Designing a minibinder for a bacterial ACP domain

How can a small protein grip a surface where oily side chains, charged groups and exposed backbone lie close together? Burying nonpolar surface is generally favorable, but polar groups stripped of water need new partners. This site, on a bacterial phosphopantetheine binding ACP domain-containing protein, poses that problem.

Target sequence: MVLSEGTPDKQQLEGHLVEILHRISGADPAVITPDARLMEDIGIDSLGFYEILIEADTHFGIRIQEEQLLQFKTVGDIQSHLESLNIEVISSRTA

Starting binder: SSEVDEGEPKLIDAPVEEDGRRFTLMGRVYRRKATGTLELKVYYRENGDVRRLLDVDVDSEDEVRRRAREGLARESPKARDEFMRVLEEQLAQ

Modelled complex:
């Protein structure tokens, strides 16, 4: 199977990430942009980072390692990581 | 929309060391101003693994305490007691 059912496209991934960050932080979705800084602009705190790990697993089936998450500065950093995992998973499933 | 009236959350971070293992029980409590209910979330973190133990809405701080104890019933007494201690500290603020 070349195509994988249930894999979200880029636009769906972006929309889900904005919704997740809104729920975790309370920040207005309009300010949750790719260049927004997770701590300084969105207001993600220490528990908020762990909630991102859980929500990524729950909604995307993707496990983000804590050490990777600590390196992310912006919303775009998370989005790019999630997109790279979707591309890698699709590429590795050639059957 | 209920998002306009949400209160500021109380955060629980209860690190535990037991039998050579280190893990953290994490929690969040906040009151939804639109409904007056309290959201209680409890998570277990060990190394890079995080699991959700509880995610409920309740009507009072007494119910937060009761549901937290119930949701932690499968955890060791030491872990449960430490989480409850930190929860009480946060609720007292």
């Amino acid at each position: 199977m070349v195509l994988s059912e249930g894999t979200p496209d880029k636009q769906q991934l972006e929309g889900h990430l904005v919704e997740i960050l809104h729920r975790i932080s309370g920040a207005d979705p309009a300010v949750i942009t790719p260049d927004a800084r997770l701590m300084e602009d969105i207001g993600i705190d220490s528990l908020g980072f762990y909630e991102i790990l859980i929500e990524a697993d729950t909604h995307f089936g993707i496990r983000i390692q804590e050490e990777q998450l600590l390196q992310f500065k912006t919303v775009g950093d998370i989005q790019s990581h999630l997109e790279s995992l979707n591309i890698e998973v699709i590429s590795s499933r050639t059957a | 929309s209920s998002e306009v009236d949400e209160g500021e959350p109380k955060l629980i971070d209860a690190p535990v060391e037991e039998d050579g293992r280190r893990f953290t029980l994490m929690g969040r409590v906040y009151r939804r101003k639109a409904t007056g209910t309290l959201e209680l979330k409890v998570y277990y973190r060990e190394n890079g693994d995080v699991r959700r133990l509880l995610d409920v809405d309740v009507d009072s701080e007494d119910e937060v305490r009761r549901r937290a104890r119930e949701g932690l019933a499968r955890e060791s007494p030491k872990a449960r007691d430490e989480f409850m201690r930190v929860l009480e500290e946060q609720l007292a603020q």

Every structure and outcome here reflects how a computational model sees the interface, and none comes from a laboratory measurement. At the start, the binder's strands lie against target Leu47, Tyr50 and Ile54, with salt bridges nearby. Each trial alters the working design, meaning the best binder so far, and is compared with it.

Trial 1. Binder Arg45, on strand 3, rests against target Tyr50 and forms a salt bridge with Glu66. What does Arg45Thr do?

Prediction: Computed binding goes down, and Arg45 stays. The variant cannot be placed reliably on the target. Threonine is short and neutral, so it probably cannot reproduce either interaction.

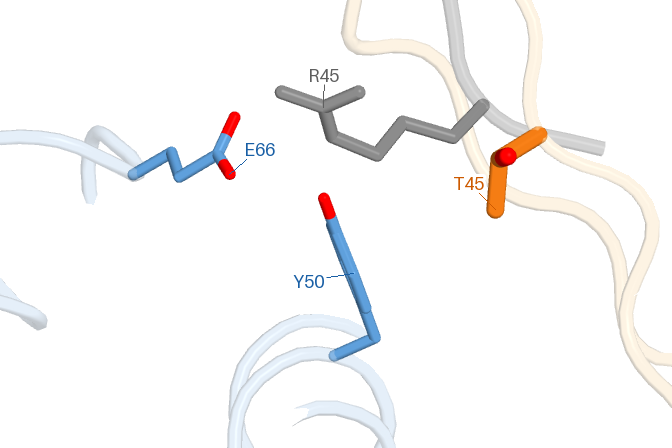
Arg45Thr, with the old side chain in gray, the new one in orange, and target Tyr50 and Glu66 in blue. Throughout, dashed lines are the polar contacts of just the one model drawn; the text follows the consensus of the predictions, so the two can differ.

Trial 2. Asp5, in the binder's N-terminal loop, has no lasting contact with the target. How does Asp5Phe fare?

Prediction: It is expected to enhance affinity greatly and joins the working design. Phe5 lies against target Ser25 and Gly26, while binder Val4 gains contact with Gly26 and binder Glu3 with target Asp28, despite their like charges. The ring plausibly anchors the whole loop.

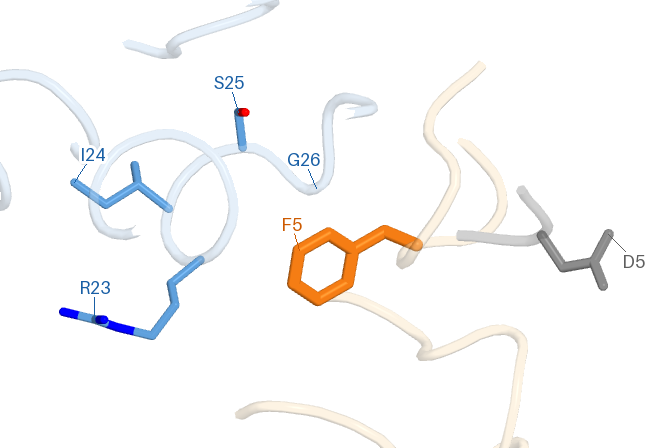
Asp5Phe with target Arg23, Ile24, Ser25 and Gly26, the old binder superimposed on the new pose.

Trial 3. Binder Arg45 still meets target Tyr50 and Glu66. What follows from Arg45Gln?

Prediction: The variant is predicted to bind far worse and is set aside. Gln45 keeps the Tyr50 contact but loses the salt bridge, which suggests that the positive charge matters.

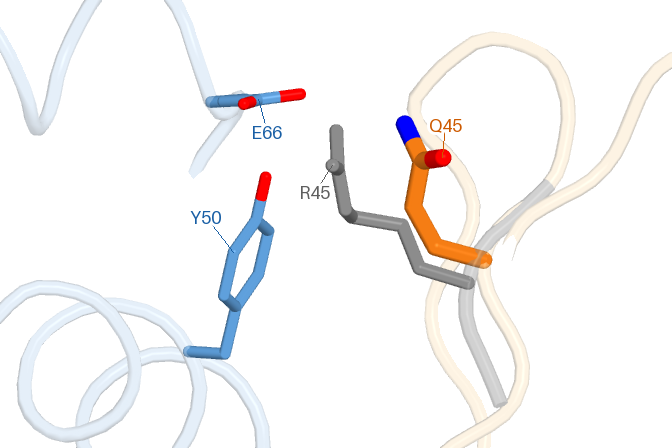
Arg45Gln with target Tyr50 and Glu66.

Trial 4. Binder Glu3 touches target Asp28 and shares a backbone hydrogen bond with Gly26, while binder Arg52, on strand 4, pairs with target Glu55. What happens with Glu3Asn and Arg52Glu together?

Prediction: The pair is expected to reduce affinity, so neither is kept. Asn3 retains both contacts, but Glu52 has no steady partner. Binder Phe5 also leaves target Gly26, and binder Arg28 loses a hydrogen bond to the backbone of target Ile24. Reversing a charge near Glu55 may contribute, though the two effects cannot be separated.

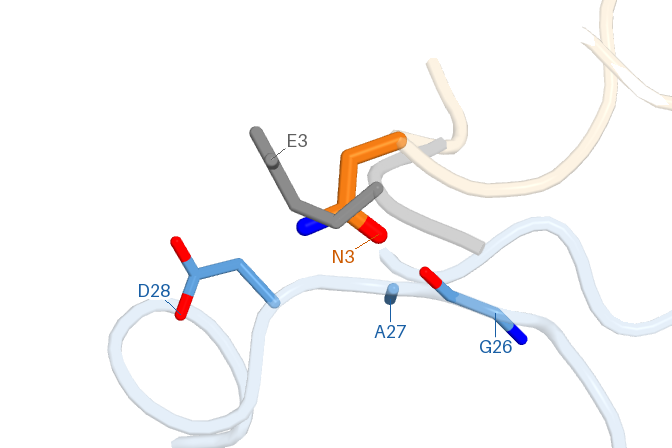
Glu3Asn with target Gly26, Ala27 and Asp28.

Trial 5. Binder Tyr30, on strand 2, makes no consistent target contact. What is the effect of Tyr30Ser?

Prediction: Computed binding is about the same, and Tyr30 stays. Ser30 has no steady contact either. Binder Arg28 loses its bond to target Ile24, and binder Lys41 its contact with target Glu51, so those particular interactions seem dispensable.

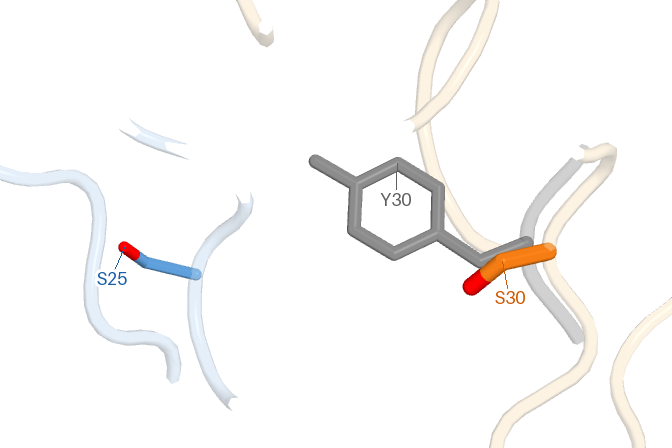
Tyr30Ser with target Ser25.

Trial 6. Binder Phe5 covers target Ser25 and Gly26, and binder Arg45 engages target Tyr50 and Glu66. How does Phe5Leu combined with Arg45Val compare?

Prediction: Computed binding goes down sharply, no dependable pose emerges, and both are dropped. Losing Arg45 could explain this, given the earlier trials, so the effect of Leu5 remains unknown.

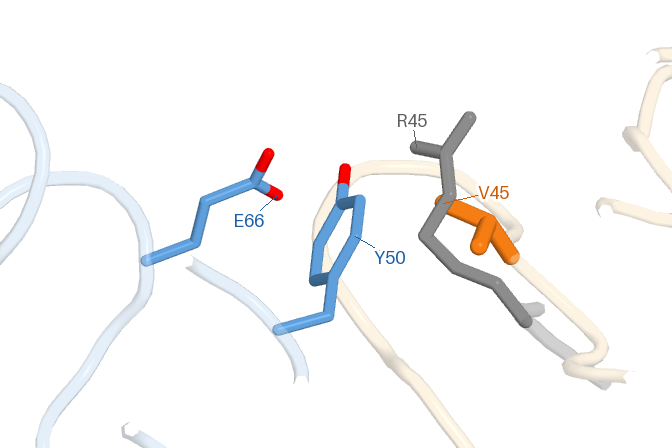
Arg45Val with target Tyr50 and Glu66.

Trial 7. Ser2, in the binder's N-terminal loop, touches target Gly26. What does Ser2Asn do?

Prediction: This variant is predicted to bind better and becomes the working design. Asn2 keeps the Gly26 contact and hydrogen-bonds to the backbone of target Ser25, although binder Arg28 loses its bond to target Ile24. The amide probably reaches a backbone group that the shorter serine cannot.

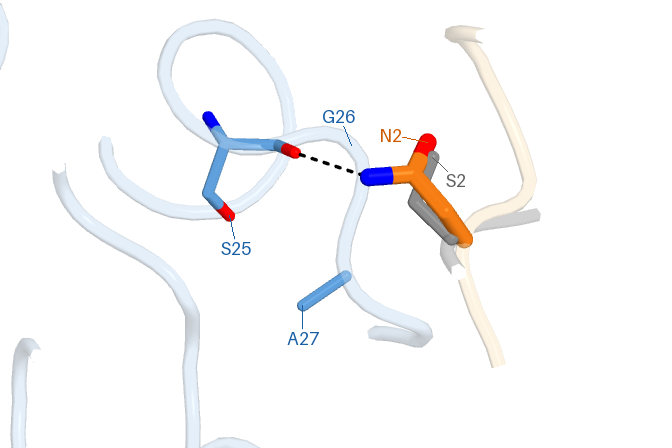
Ser2Asn with target Ser25, Gly26 and Ala27.

Trial 8. Binder Glu3 bonds through its backbone to target Gly26 and lies against Asp28, while binder Arg52 bridges to target Glu55. What comes of Glu3Leu with Arg52Phe?

Prediction: Computed binding goes up, and both replacements are carried forward. Leu3 keeps the backbone bond and the Asp28 contact, whereas Phe52 has no stable partner. Relief of repulsion between Glu3 and Asp28 is a plausible reason, but neither replacement can be credited alone.

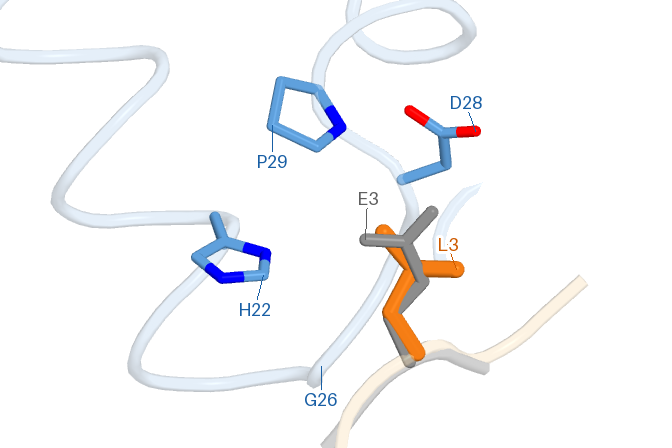
Glu3Leu with target His22, Gly26, Asp28 and Pro29.

Trial 9. Binder Leu3 now rests on target Asp28, its backbone bonded to Gly26. How does Leu3Asn fare?

Prediction: It is expected to reduce affinity, so Leu3 remains. Asn3 preserves the backbone bond but loses the Asp28 contact. Both residues are neutral, which suggests that leucine contributes packing as well as avoiding repulsion.

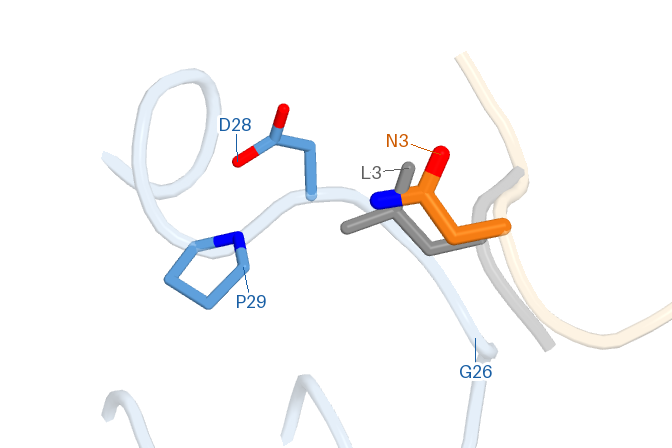
Leu3Asn with target Gly26, Asp28 and Pro29.

Trial 10. Binder Arg45 continues to contact target Tyr50 and Glu66. What does Arg45Gln do in the present working design?

Prediction: Computed binding again goes down steeply, and arginine is retained. This time the binder has no trustworthy placement. The gains made elsewhere apparently cannot substitute for Arg45.

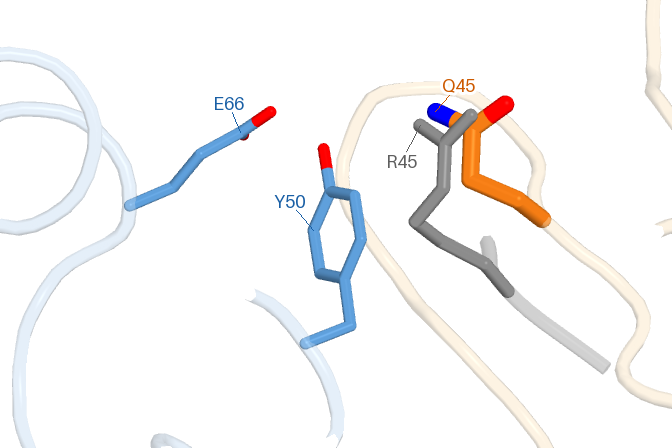
Arg45Gln shown with target Tyr50 and Glu66.

Trial 11. Binder Arg28, on strand 2, forms salt bridges with target Asp45 and Glu51 and leans on Leu47. What is the effect of Arg28Leu?

Prediction: The variant is predicted to bind far worse and is discarded. Its position on the target is uncertain. Leucine might suit Leu47, but it offers nothing to the acids, probably leaving their charges poorly compensated.

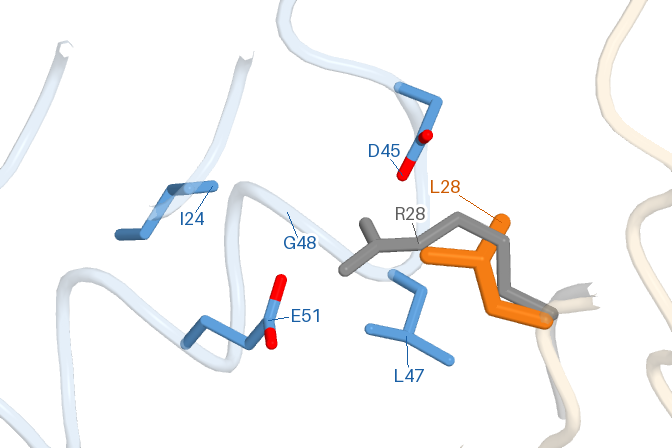
Arg28Leu overlaid on the earlier design's pose, with target Ile24, Asp45, Leu47, Gly48 and Glu51.

Trial 12. Binder Glu61, on helix 1, has no regular contact with the target. What follows from Glu61Tyr?

Prediction: Expected affinity is essentially unchanged, and Glu61 stays. Tyr61 also lacks a target partner, so this position is probably too remote for the replacement to matter.

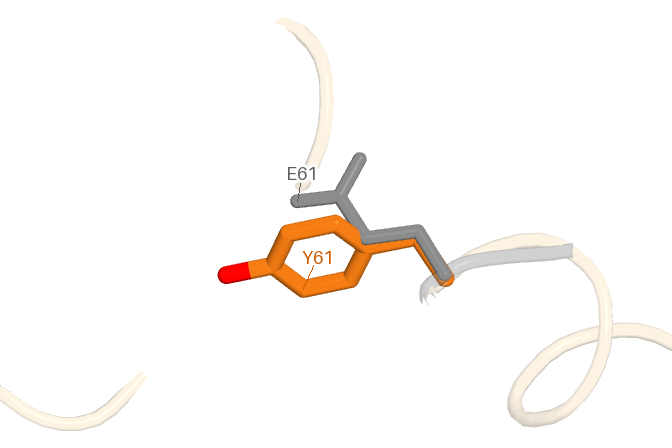
Glu61Tyr, with no target residue near enough to draw.

Trial 13. Binder Pro9, in a loop, only grazes target Asp45, while binder Leu11, on strand 1, sits against it. What happens with Pro9Ala and Leu11Met?

Prediction: Together they are expected to reduce affinity greatly, and neither is adopted. Ala9 and Met11 touch Asp45 much as before, so the contacts do not explain the result. Greater flexibility at either position is one possibility.

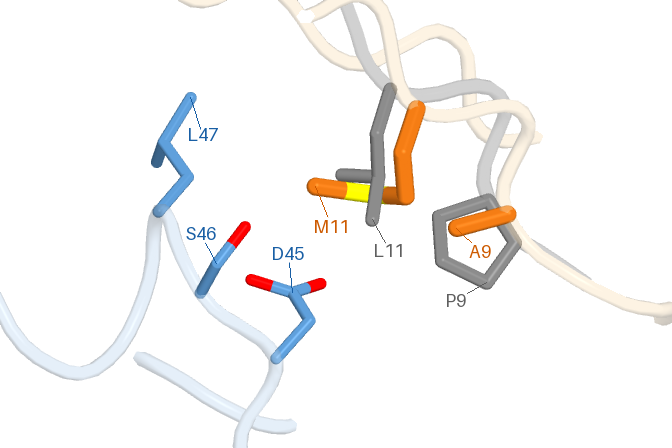
Leu11Met and Pro9Ala with target Asp45, Ser46 and Leu47.

Trial 14. Binder Arg28 engages target Asp45, Glu51 and Leu47, and binder Asp49, on strand 4, brushes target Arg63. How does Arg28Lys with Asp49Trp compare?

Prediction: Computed binding goes down by a wide margin, and the pair is dropped. Yet Lys28 keeps the salt bridges and the Leu47 contact, Trp49 lies against Arg63, and binder Met26 gains contact with Leu47, while binder Phe5 loses target Gly26. These contacts offer no clear explanation. Lysine may hold the acids less well than arginine's broad guanidinium group, or tryptophan may disturb the fit.

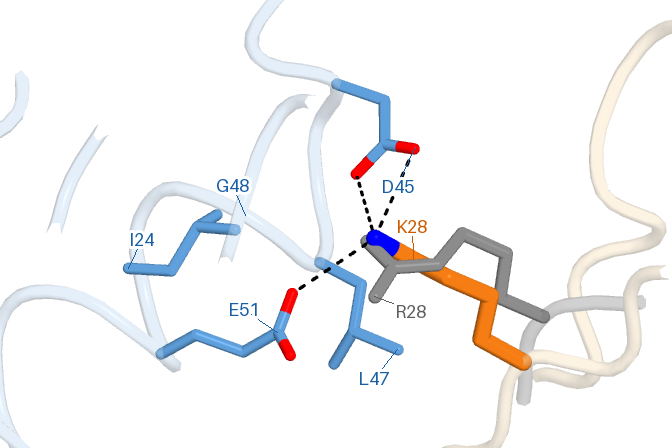
Arg28Lys with target Ile24, Asp45, Leu47, Gly48 and Glu51.

Trial 15. Binder Gly71, on helix 1, makes no sustained target contact. What does Gly71Ala do?

Prediction: The variant is predicted to bind worse, so glycine stays. Ala71 has no steady target contact to account for this. Its added methyl group might crowd the binder's own fold.

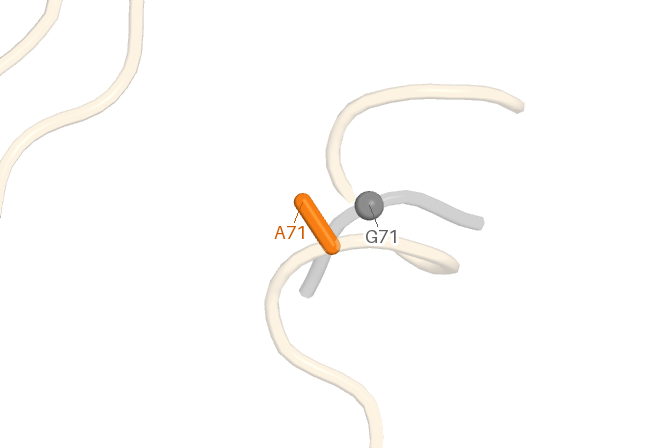
Gly71Ala, with no target residue close enough to show.

Trial 16. Binder Leu3 contacts target Gly26 and Asp28. Binder Tyr43, on strand 3, lies against target Leu47, Glu51 and Ile54 and hydrogen-bonds to Glu51. What comes of Leu3His with Tyr43His?

Prediction: They are expected to reduce affinity substantially, and both are set aside. His3 keeps the loop contacts. His43 still touches Leu47 and Glu51 but loses Ile54 and the hydrogen bond, while binder Met26 and Lys41 gain contact with Leu47. The smaller ring's shorter reach is a likely cause, though His3 may share responsibility.

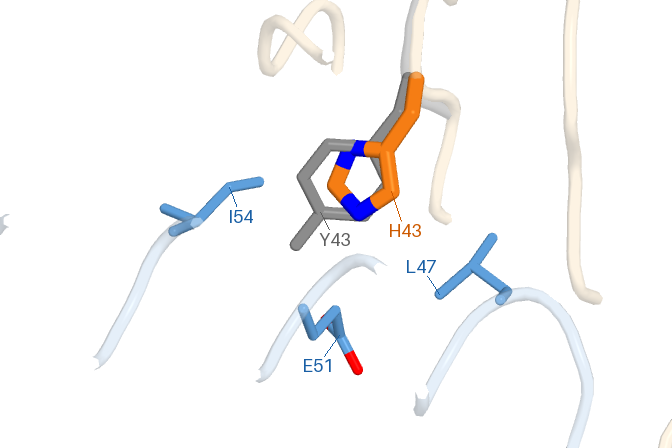
Tyr43His with target Leu47, Glu51 and Ile54.

Trial 17. Binder Asn2 hydrogen-bonds to the backbone of target Ser25 and touches Gly26. How does Asn2Glu fare?

Prediction: Computed binding goes down sharply, and Asn2 is kept. No reliable bound arrangement appears. Glutamate's charged side chain cannot donate a hydrogen bond, and target Asp28 may also repel it.

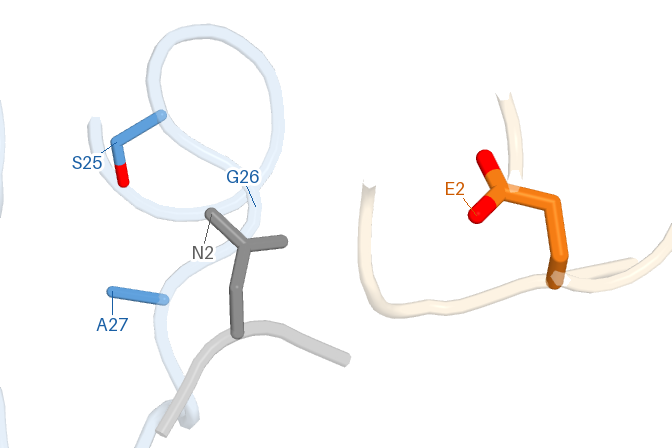
Asn2Glu overlaid on the earlier design's pose, with target Ser25, Gly26 and Ala27.

Trial 18. Binder Val4, in the N-terminal loop, rests on target Gly26, and binder Arg28 meets target Asp45, Glu51 and Leu47. What happens with Val4Thr and Arg28Tyr?

Prediction: This variant is predicted to bind far worse, cannot be positioned with confidence, and is not kept. Loss of the positive charge would fit the Arg28Leu result, but the contribution of Thr4 is unresolved.

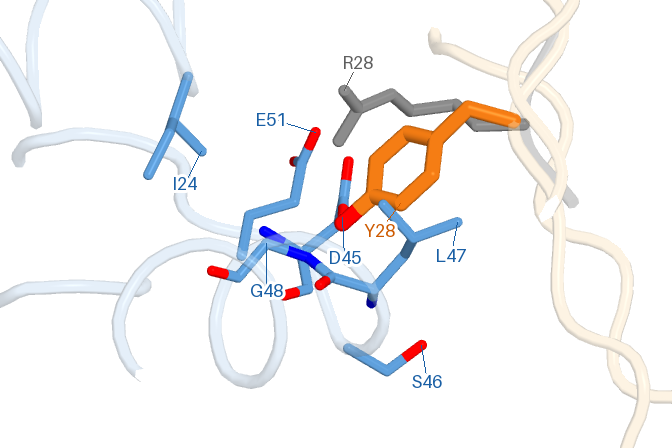
Arg28Tyr overlaid on the earlier design's pose, with target Ile24, Asp45, Ser46, Leu47, Gly48 and Glu51.

The best design overall comes from trial 8 and carries Ser2Asn, Glu3Leu, Asp5Phe and Arg52Phe. It is predicted to bind far better than the start, with a confidently modelled interface.

Final binder: SNLVFEGEPKLIDAPVEEDGRRFTLMGRVYRRKATGTLELKVYYRENGDVRFLLDVDVDSEDEVRRRAREGLARESPKARDEFMRVLEEQLAQ

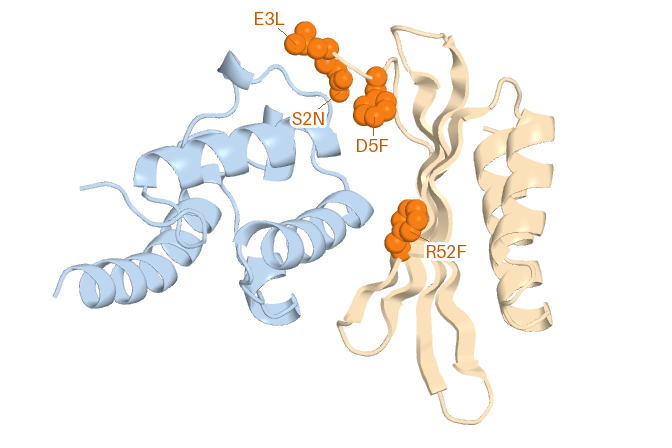
The whole final complex, with the target in pale blue, the binder in pale orange, and side chains that differ from the start as orange spheres.

Along target Ser25 to Asp28, the predictions favor a closely fitted binder loop with uncharged side chains. Binder Ser1 and Leu3 pair backbone to backbone with target Asp28 and Gly26, respectively. Position 2 suits an amide that can bond to the target's backbone, position 3 a nonpolar side chain such as leucine, and position 5 a phenylalanine ring, with Val4 packed alongside.

On the binder's strands, the predictions favor side chains that combine packing with a polar interaction. Arg28 spans target Asp45 and Glu51 while touching Leu47, and Arg45 reaches target Glu66 while resting on Tyr50. Tyr43 appears to do similar work at target Leu47, Glu51 and Ile54, although it is never replaced alone. Binder Lys41 adds a salt bridge to target Glu51, and binder Leu11, Met26 and Val50 supply further packing. The salt bridge from binder position 52 can be given up, at least alongside Glu3Leu.

The predictions argue against replacing binder Arg28 or Arg45 with neutral residues, and against acids at binder positions 2 and 5, and probably 3. They also favor keeping binder Gly71 and the Pro9 and Leu11 pair, since computed binding can fall even when the contacts look unchanged.